Student: The target is a polysaccharide deacetylase from Candidatus Kaiserbacteria: MNSKGNYPNPKNSIKMIGSGKPAHLFGGKIPVTFGATYGFRAYTDSQSLSSGEVGFYIDEYDQGGNWISGKWLGGFTNKNVIDKAYAFTPTLESVKSIALQVYMTASSRGHVFIDNIEFFSR

The starting design is an 88-residue minibinder: MSSTMEVEFTPVDGGMPWTLEYDGVTVTIRADVDDEEGTVTIVITVDDTEVEVVVDKDDEVLVIVRIESDDDDDDDDPEVIVIVRRRR

Modelled complex:
Amino acid sequence: MNSKGNYPNPKNSIKMIGSGKPAHLFGGKIPVTFGATYGFRAYTDSQSLSSGEVGFYIDEYDQGGNWISGKWLGGFTNKNVIDKAYAFTPTLESVKSIALQVYMTASSRGHVFIDNIEFFSR
Amino acid sequence: MSSTMEVEFTPVDGGMPWTLEYDGVTVTIRADVDDEEGTVTIVITVDDTEVEVVVDKDDEVLVIVRIESDDDDDDDDPEVIVIVRRRR
Repeated sequence: MNSKGNYPNPKNSIKMIGSGKPAHLFGGKIPVTFGATYGFRAYTDSQSLSSGEVGFYIDEYDQGGNWISGKWLGGFTNKNVIDKAYAFTPTLESVKSIALQVYMTASSRGHVFIDNIEFFSR
Repeated sequence: MSSTMEVEFTPVDGGMPWTLEYDGVTVTIRADVDDEEGTVTIVITVDDTEVEVVVDKDDEVLVIVRIESDDDDDDDDPEVIVIVRRRR
């Protein structure tokens, strides 16, 4: 079941075009329960990324919304088209929310498409 | 010399907020759906400044955020350009 309030539904697409400096694109915070596993799914098209890297973090936050940590889920440095799901389990009991981050490195040139971002809970 | 970040969104059906951070600038985009009126309100916040654009729910809309910095001139903040376009 998709979380309509926190991430674009499948009809939304994101194009990122980068050069020069790092970019962080943060999704909304999603409440989580320690011990439960969550997932994110995204279609990524990096066929026009000529250098650098674009990838995903999960950022973890405490009850006050303070950042605790970021976990790298993986990135794309070559020309690829990938539809992939990523699993994540909160690393500490103090983690009360998580958010997806799209990170584009300063060395990135060209563009990337990210589409059909979905959040799952189990 | 300048540095440029551009993100393009196709927001629909109350799309989730996204926050872009680049070169010290924060841009937040969200969409609020009004099913009764058949409209979507796109809300864009650049640091402390909020802009709203209302479109029909059935319109195909593209939101473009571009942040440009002049690496040779550090006395000014980056320029932020926000474009909301109806696509056919």

How does it sit?

Tutor: The structures and outcomes we discuss are all computed predictions, not measurements. The binder's first strand pairs its backbone with target Ser13, Lys15, Ile17 and Ser19, and its second with target His24, Phe26 and Gly28. Binder Phe9 and Trp18 cover a hydrophobic patch around target Ile14 and Leu25, while binder Asp23 and Asp71 form salt bridges with target Lys21. Each mutant is compared with its parent, the best design so far.

Student: Does changing binder glutamate 6 to histidine and leucine 20 to phenylalanine weaken the interaction?

Tutor: Yes, predicted binding is far weaker, so both are discarded. His6 keeps the first strand's contacts with target Ile17, and Phe20, on the second strand, packs more fully against target Ala23 and Leu25. However, binder Thr4 loses its backbone bond to target Ser19. Added bulk may shift the strand pairing, but neither replacement can be blamed alone.

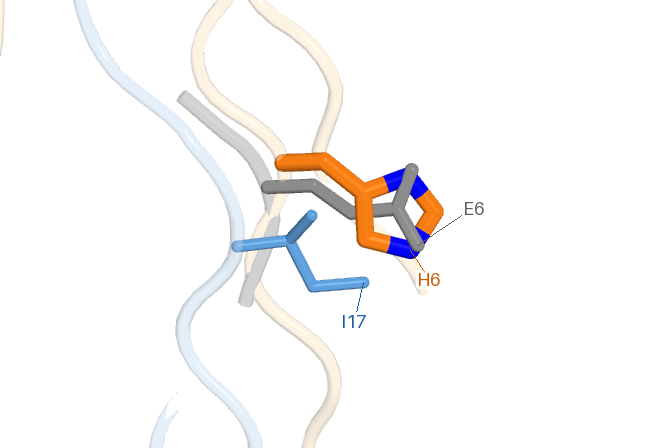
Glutamate 6 to histidine beside target Ile17, with the old side chain gray, the new one orange and the target blue. Here and below, any dashes link polar atoms that lie close in one sampled model; the description keeps to bonds found in a majority of the models.

Student: What consequence does aspartate 13 to glycine have for binding?

Tutor: Essentially none is predicted, and the parent stays. This loop aspartate has no stable contact to lose, and glycine only grazes target Asn9.

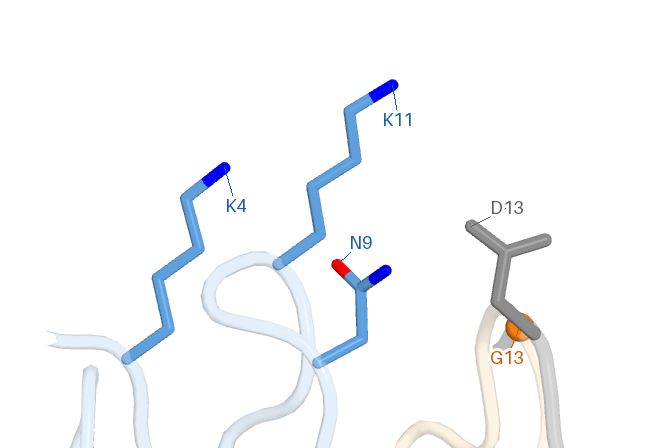
Aspartate 13 to glycine, with target Lys4, Asn9 and Lys11.

Student: What's the verdict on proline 11 to isoleucine?

Tutor: Favorable: predicted binding is stronger, and this becomes the parent. Either residue, at the first strand's end, only brushes target Asn12, but binder Gly14 gains a hydrogen bond from its backbone to that asparagine. Removing proline's constraint may let the adjoining loop settle.

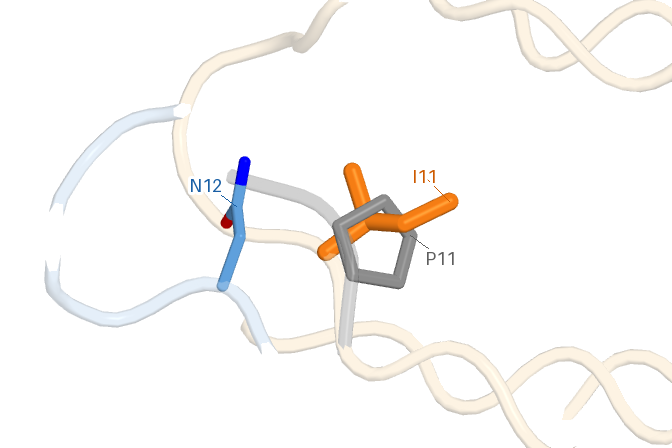
Proline 11 to isoleucine near target Asn12.

Student: Does glutamate 8 to proline weaken the interaction?

Tutor: Yes, the predicted loss is large, so Glu8 stays. Proline still rests against target Lys15 but loses the backbone hydrogen bond to it. Binder Thr4, Thr10 and Val12 lose hydrogen bonds too. Proline has no amide hydrogen to donate, which probably disrupts pairing along the first strand.

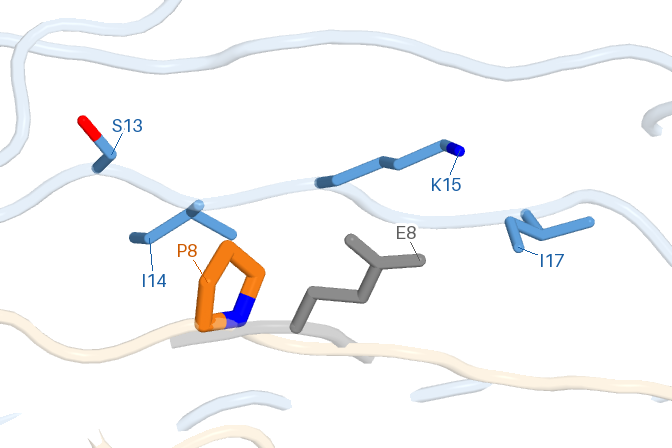
Glutamate 8 to proline, with target Ser13, Ile14, Lys15 and Ile17.

Student: What follows from glutamate 6 to glutamine together with proline 17 to leucine?

Tutor: Predicted binding becomes stronger, and both enter the parent. Gln6 keeps the contacts with target Ile17, while Leu17, on the second strand, touches target Gly28 but loses the backbone bond there. Binder Asp13 gains a hydrogen bond to target Asn9 and a salt bridge with target Lys11. The loop may sit better, though the credit cannot be assigned to either replacement.

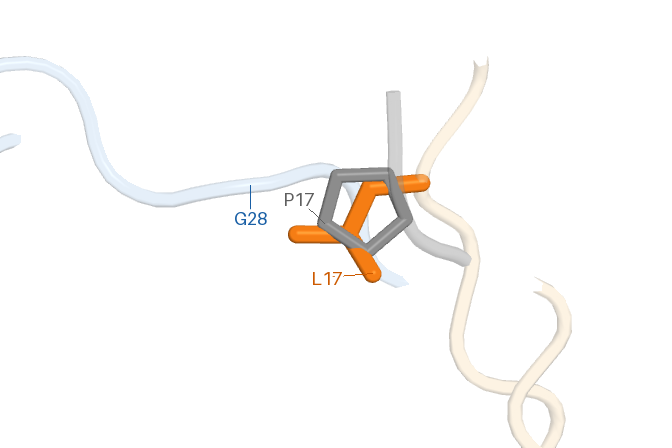
Proline 17 to leucine beside target Gly28.

Student: On this parent, what's the verdict on aspartate 13 to glycine?

Tutor: Indifferent: no real change is predicted, so Asp13 stays. Glycine gives up the salt bridge and the hydrogen bonds to target Asn9 and Asn12, while binder Leu17 gains a backbone bond to target Gly28. That may compensate, or those loop contacts may be worth little.

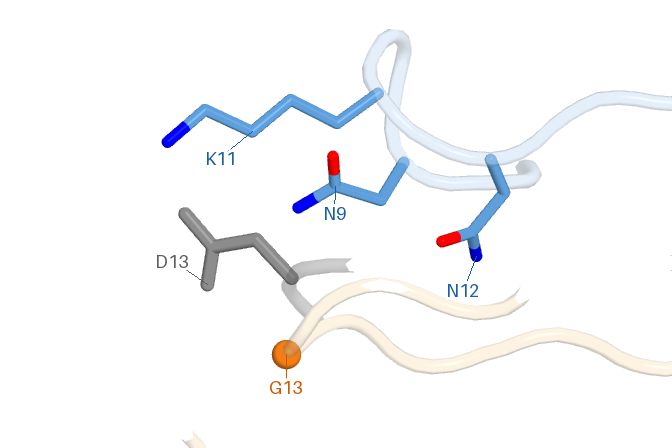
Aspartate 13 to glycine, with target Asn9, Lys11 and Asn12.

Student: Do aspartate 32 to valine and valine 43 to threonine weaken the interaction?

Tutor: No, the modelled interaction is essentially unaffected, and neither is kept. These positions, on the third and fourth strands, make no lasting target contact before or after.

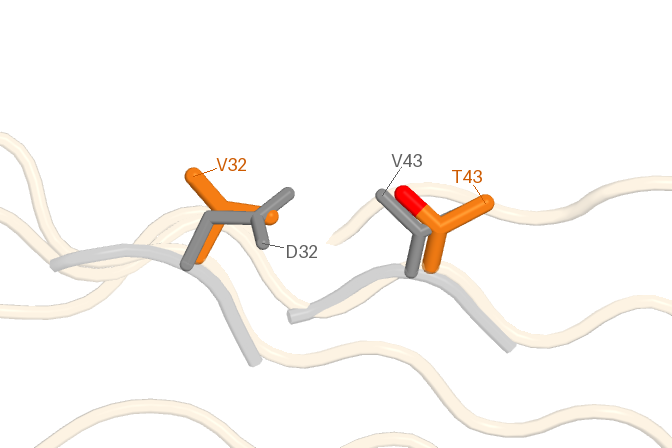
Aspartate 32 to valine and valine 43 to threonine, with no target residue close enough to draw.

Student: What do methionine 5 to isoleucine and glutamate 21 to isoleucine do to binding?

Tutor: It is predicted to stay about the same, so the parent stands. On the first strand, Ile5 keeps target Ala23 but loses methionine's packing against target Ile17 and Ser19. On the second, Ile21 bonds to the backbone of target His24 and lies against target Phe26, as glutamate does.

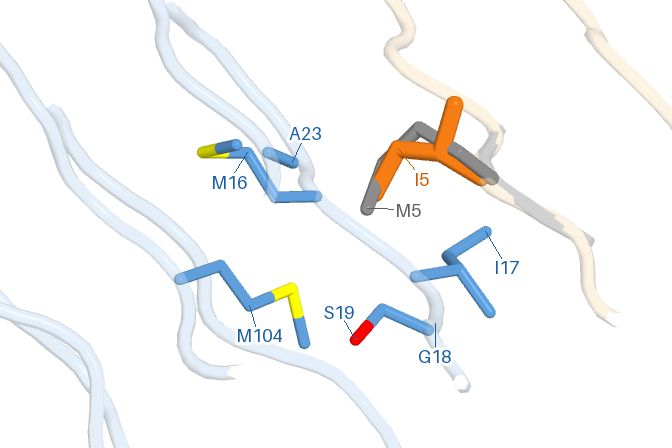
Methionine 5 to isoleucine, with target residues including Ile17, Ser19 and Ala23.

Student: What's the verdict on glutamine 6 to threonine with methionine 16 to tryptophan?

Tutor: Unfavorable: predicted binding is weaker, and both are dropped. Thr6 preserves the contacts with target Ile17, but Trp16, on the second strand, loses methionine's packing against target Pro8 and Asn12. The neighboring binder loop also releases target Asn9 and its salt bridge to target Lys11. The large ring may fit poorly, though this mutant doesn't isolate it.

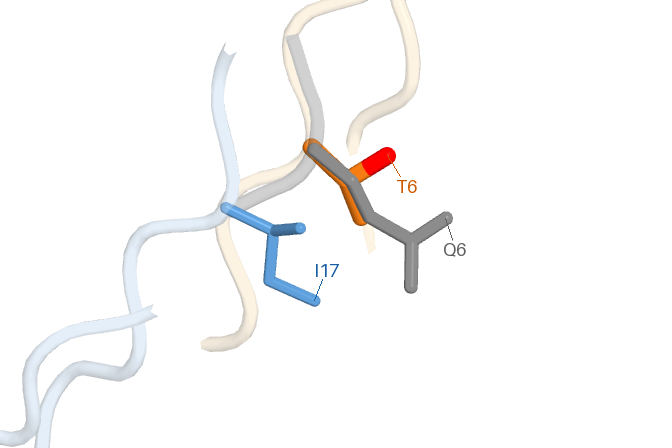
Glutamine 6 to threonine beside target Ile17.

Student: Do valine 12 to arginine and glutamate 21 to isoleucine weaken the interaction?

Tutor: No, it is essentially unaffected in the prediction, and the parent remains. In the loop, Arg12 lies against target Lys11 and bonds through its backbone to target Asn12, just like valine. Ile21 again preserves glutamate's contacts.

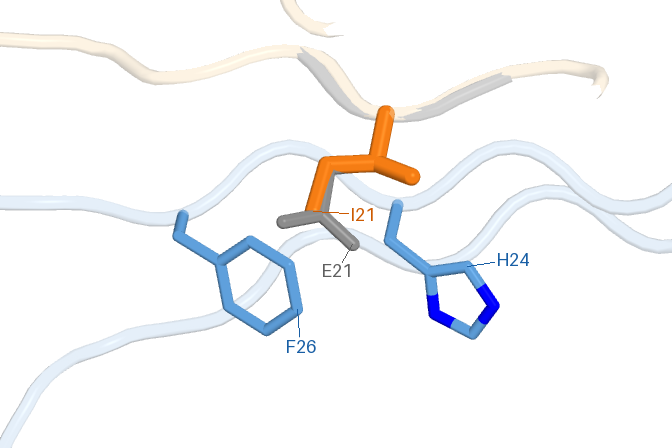
Glutamate 21 to isoleucine, with target His24 and Phe26.

Student: What consequence does tyrosine 22 to glutamine have?

Tutor: Predicted binding becomes weaker, so Tyr22 stays. At the second strand's end, tyrosine lies across target Lys21, Pro22 and Ala23 and bonds to the backbone of target Ser19. Glutamine makes hydrogen bonds too, but loses target Pro22, and binder residues 3 to 5 each lose a contact. The ring's broad surface probably helps seat both strands.

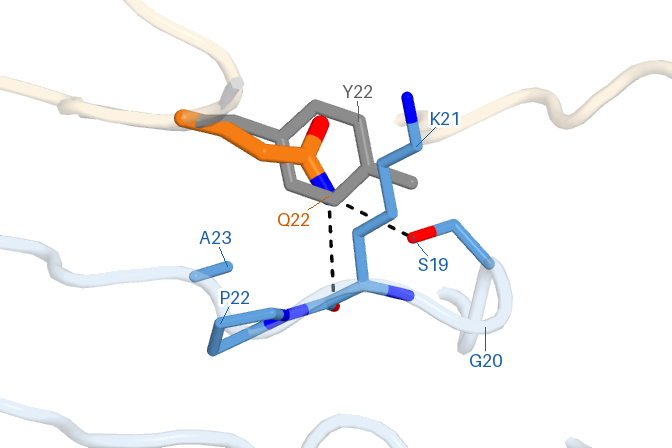
Tyrosine 22 to glutamine, with target Ser19 through Ala23.

Student: What's the verdict on glutamate 21 to isoleucine alone?

Tutor: Indifferent: computed binding hardly moves, and it isn't kept. Contacts with target His24 and Phe26 persist. Binder Asp13 loses its salt bridge, again suggesting that bridge matters little.

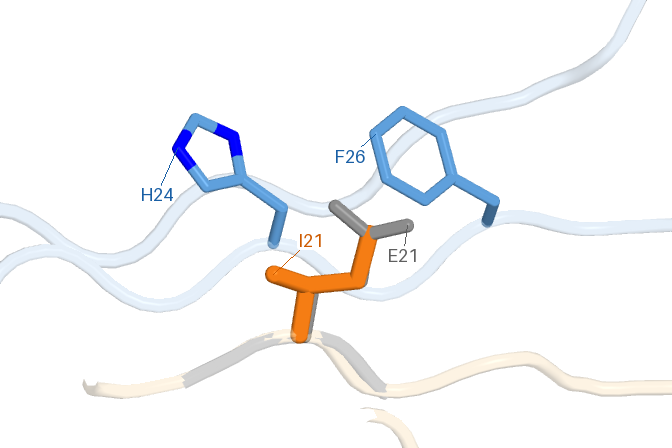
Glutamate 21 to isoleucine beside target His24 and Phe26.

Student: Does valine 12 to arginine alone weaken the interaction?

Tutor: No, predicted binding is about the same, so Val12 stays. Arginine adds a hydrogen bond to the backbone of target Lys11, but binder Met16 and Trp18 lose touch with target Pro8, and binder Gly15 with target Asn9. These changes may cancel.

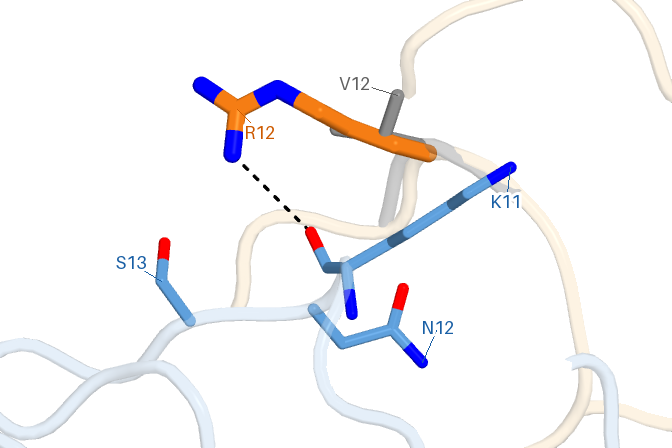
Valine 12 to arginine, with target Lys11, Asn12 and Ser13.

Student: What does methionine 5 to isoleucine do by itself?

Tutor: Nothing appreciable to predicted binding, so Met5 stays. The shorter, branched side chain again packs only against target Ala23, and binder Asp71 loses its salt bridge. The contacts don't explain why these losses are tolerated.

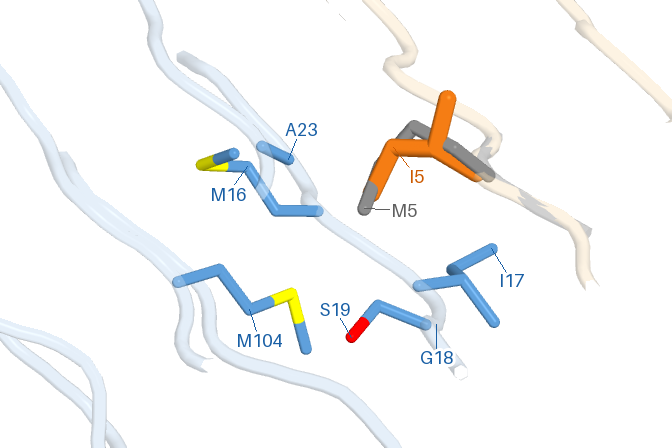
Methionine 5 to isoleucine near target residues including Ile17, Ser19 and Ala23.

Student: What's the verdict on glutamate 21 to tyrosine?

Tutor: Indifferent: no real change is expected, and the parent stands. Packing moves from target Phe26 to target His24, while the backbone bond holds.

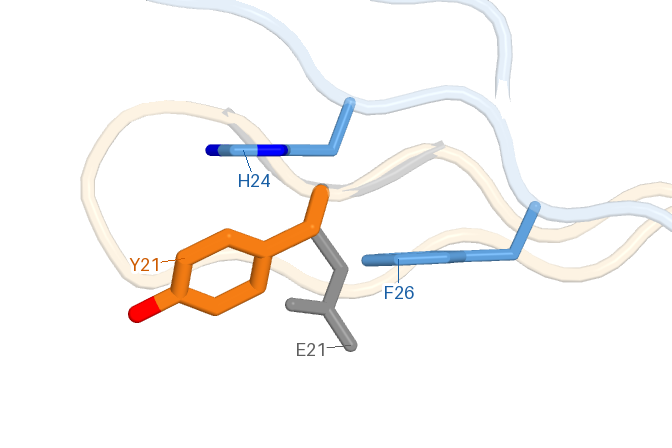
Glutamate 21 to tyrosine, with target His24 and Phe26.

Student: Does glutamate 21 to glutamine weaken the interaction?

Tutor: No, the computed interaction is much the same, and Glu21 stays. Glutamine removes the charge but keeps both contacts. The backbone bond to target His24, shared by every variant here, seems to matter more than the side chain.

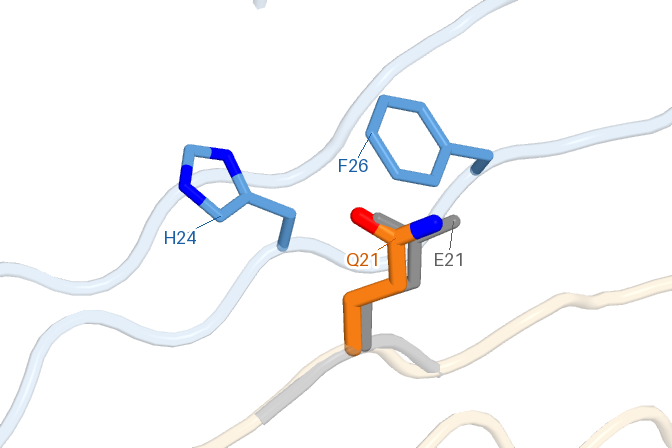
Glutamate 21 to glutamine, with target His24 and Phe26.

Student: What consequence do methionine 1 to glycine and methionine 16 to leucine have?

Tutor: Predicted binding is essentially unchanged, and neither is kept. The binder's first residue makes no stable target contact either way. Leu16 trades packing against target Pro8 and Asn12 for a backbone bond to target Gly5, while binder Gly15 loses its hydrogen bonds. Methionine's packing therefore appears replaceable.

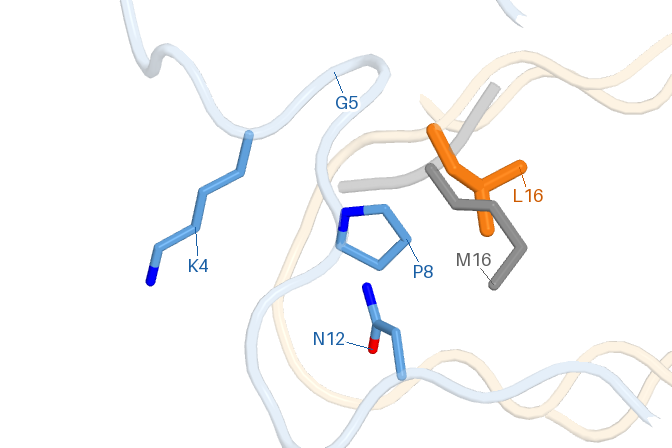
Methionine 16 to leucine, with target Lys4, Gly5, Pro8 and Asn12.

Student: Which design comes out best?

Tutor: The one carrying proline 11 to isoleucine, glutamate 6 to glutamine and proline 17 to leucine. It is predicted to bind far better than the start, with a confidently modelled interface. Its sequence is: MSSTMQVEFTIVDGGMLWTLEYDGVTVTIRADVDDEEGTVTIVITVDDTEVEVVVDKDDEVLVIVRIESDDDDDDDDPEVIVIVRRRR

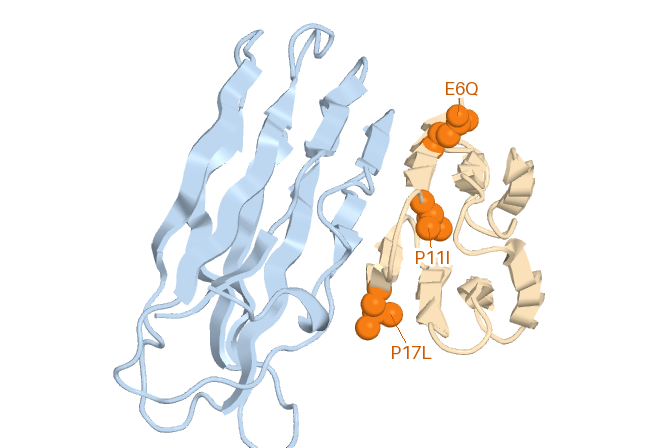
The final complex, with the target pale blue, the binder pale orange and side chains that differ from the start as orange spheres.

Student: So what does this target want from a binder?

Tutor: The predictions favor two strands pairing with the target's backbone, through binder positions 4, 6, 8, 10, 19 and 21. Aromatic Phe9 and Trp18 cover the hydrophobic patch, and acidic Asp23 and Asp71 meet target Lys21, although no mutant replaces these four. Tyrosine is favored over glutamine at binder position 22, isoleucine over proline at 11, and Gln6 with Leu17 as a pair. Positions 5, 12, 13 and 21 tolerate the replacements tried, without gain.

Above all, the predictions argue against proline at position 8, within the paired strand, and against His6 with Phe20. Thr6 with Trp16 is also unfavorable. Both pairs add a bulky ring and lose backbone bonds elsewhere, so the safer side chains appear to be those that fit while leaving the backbone pairing intact.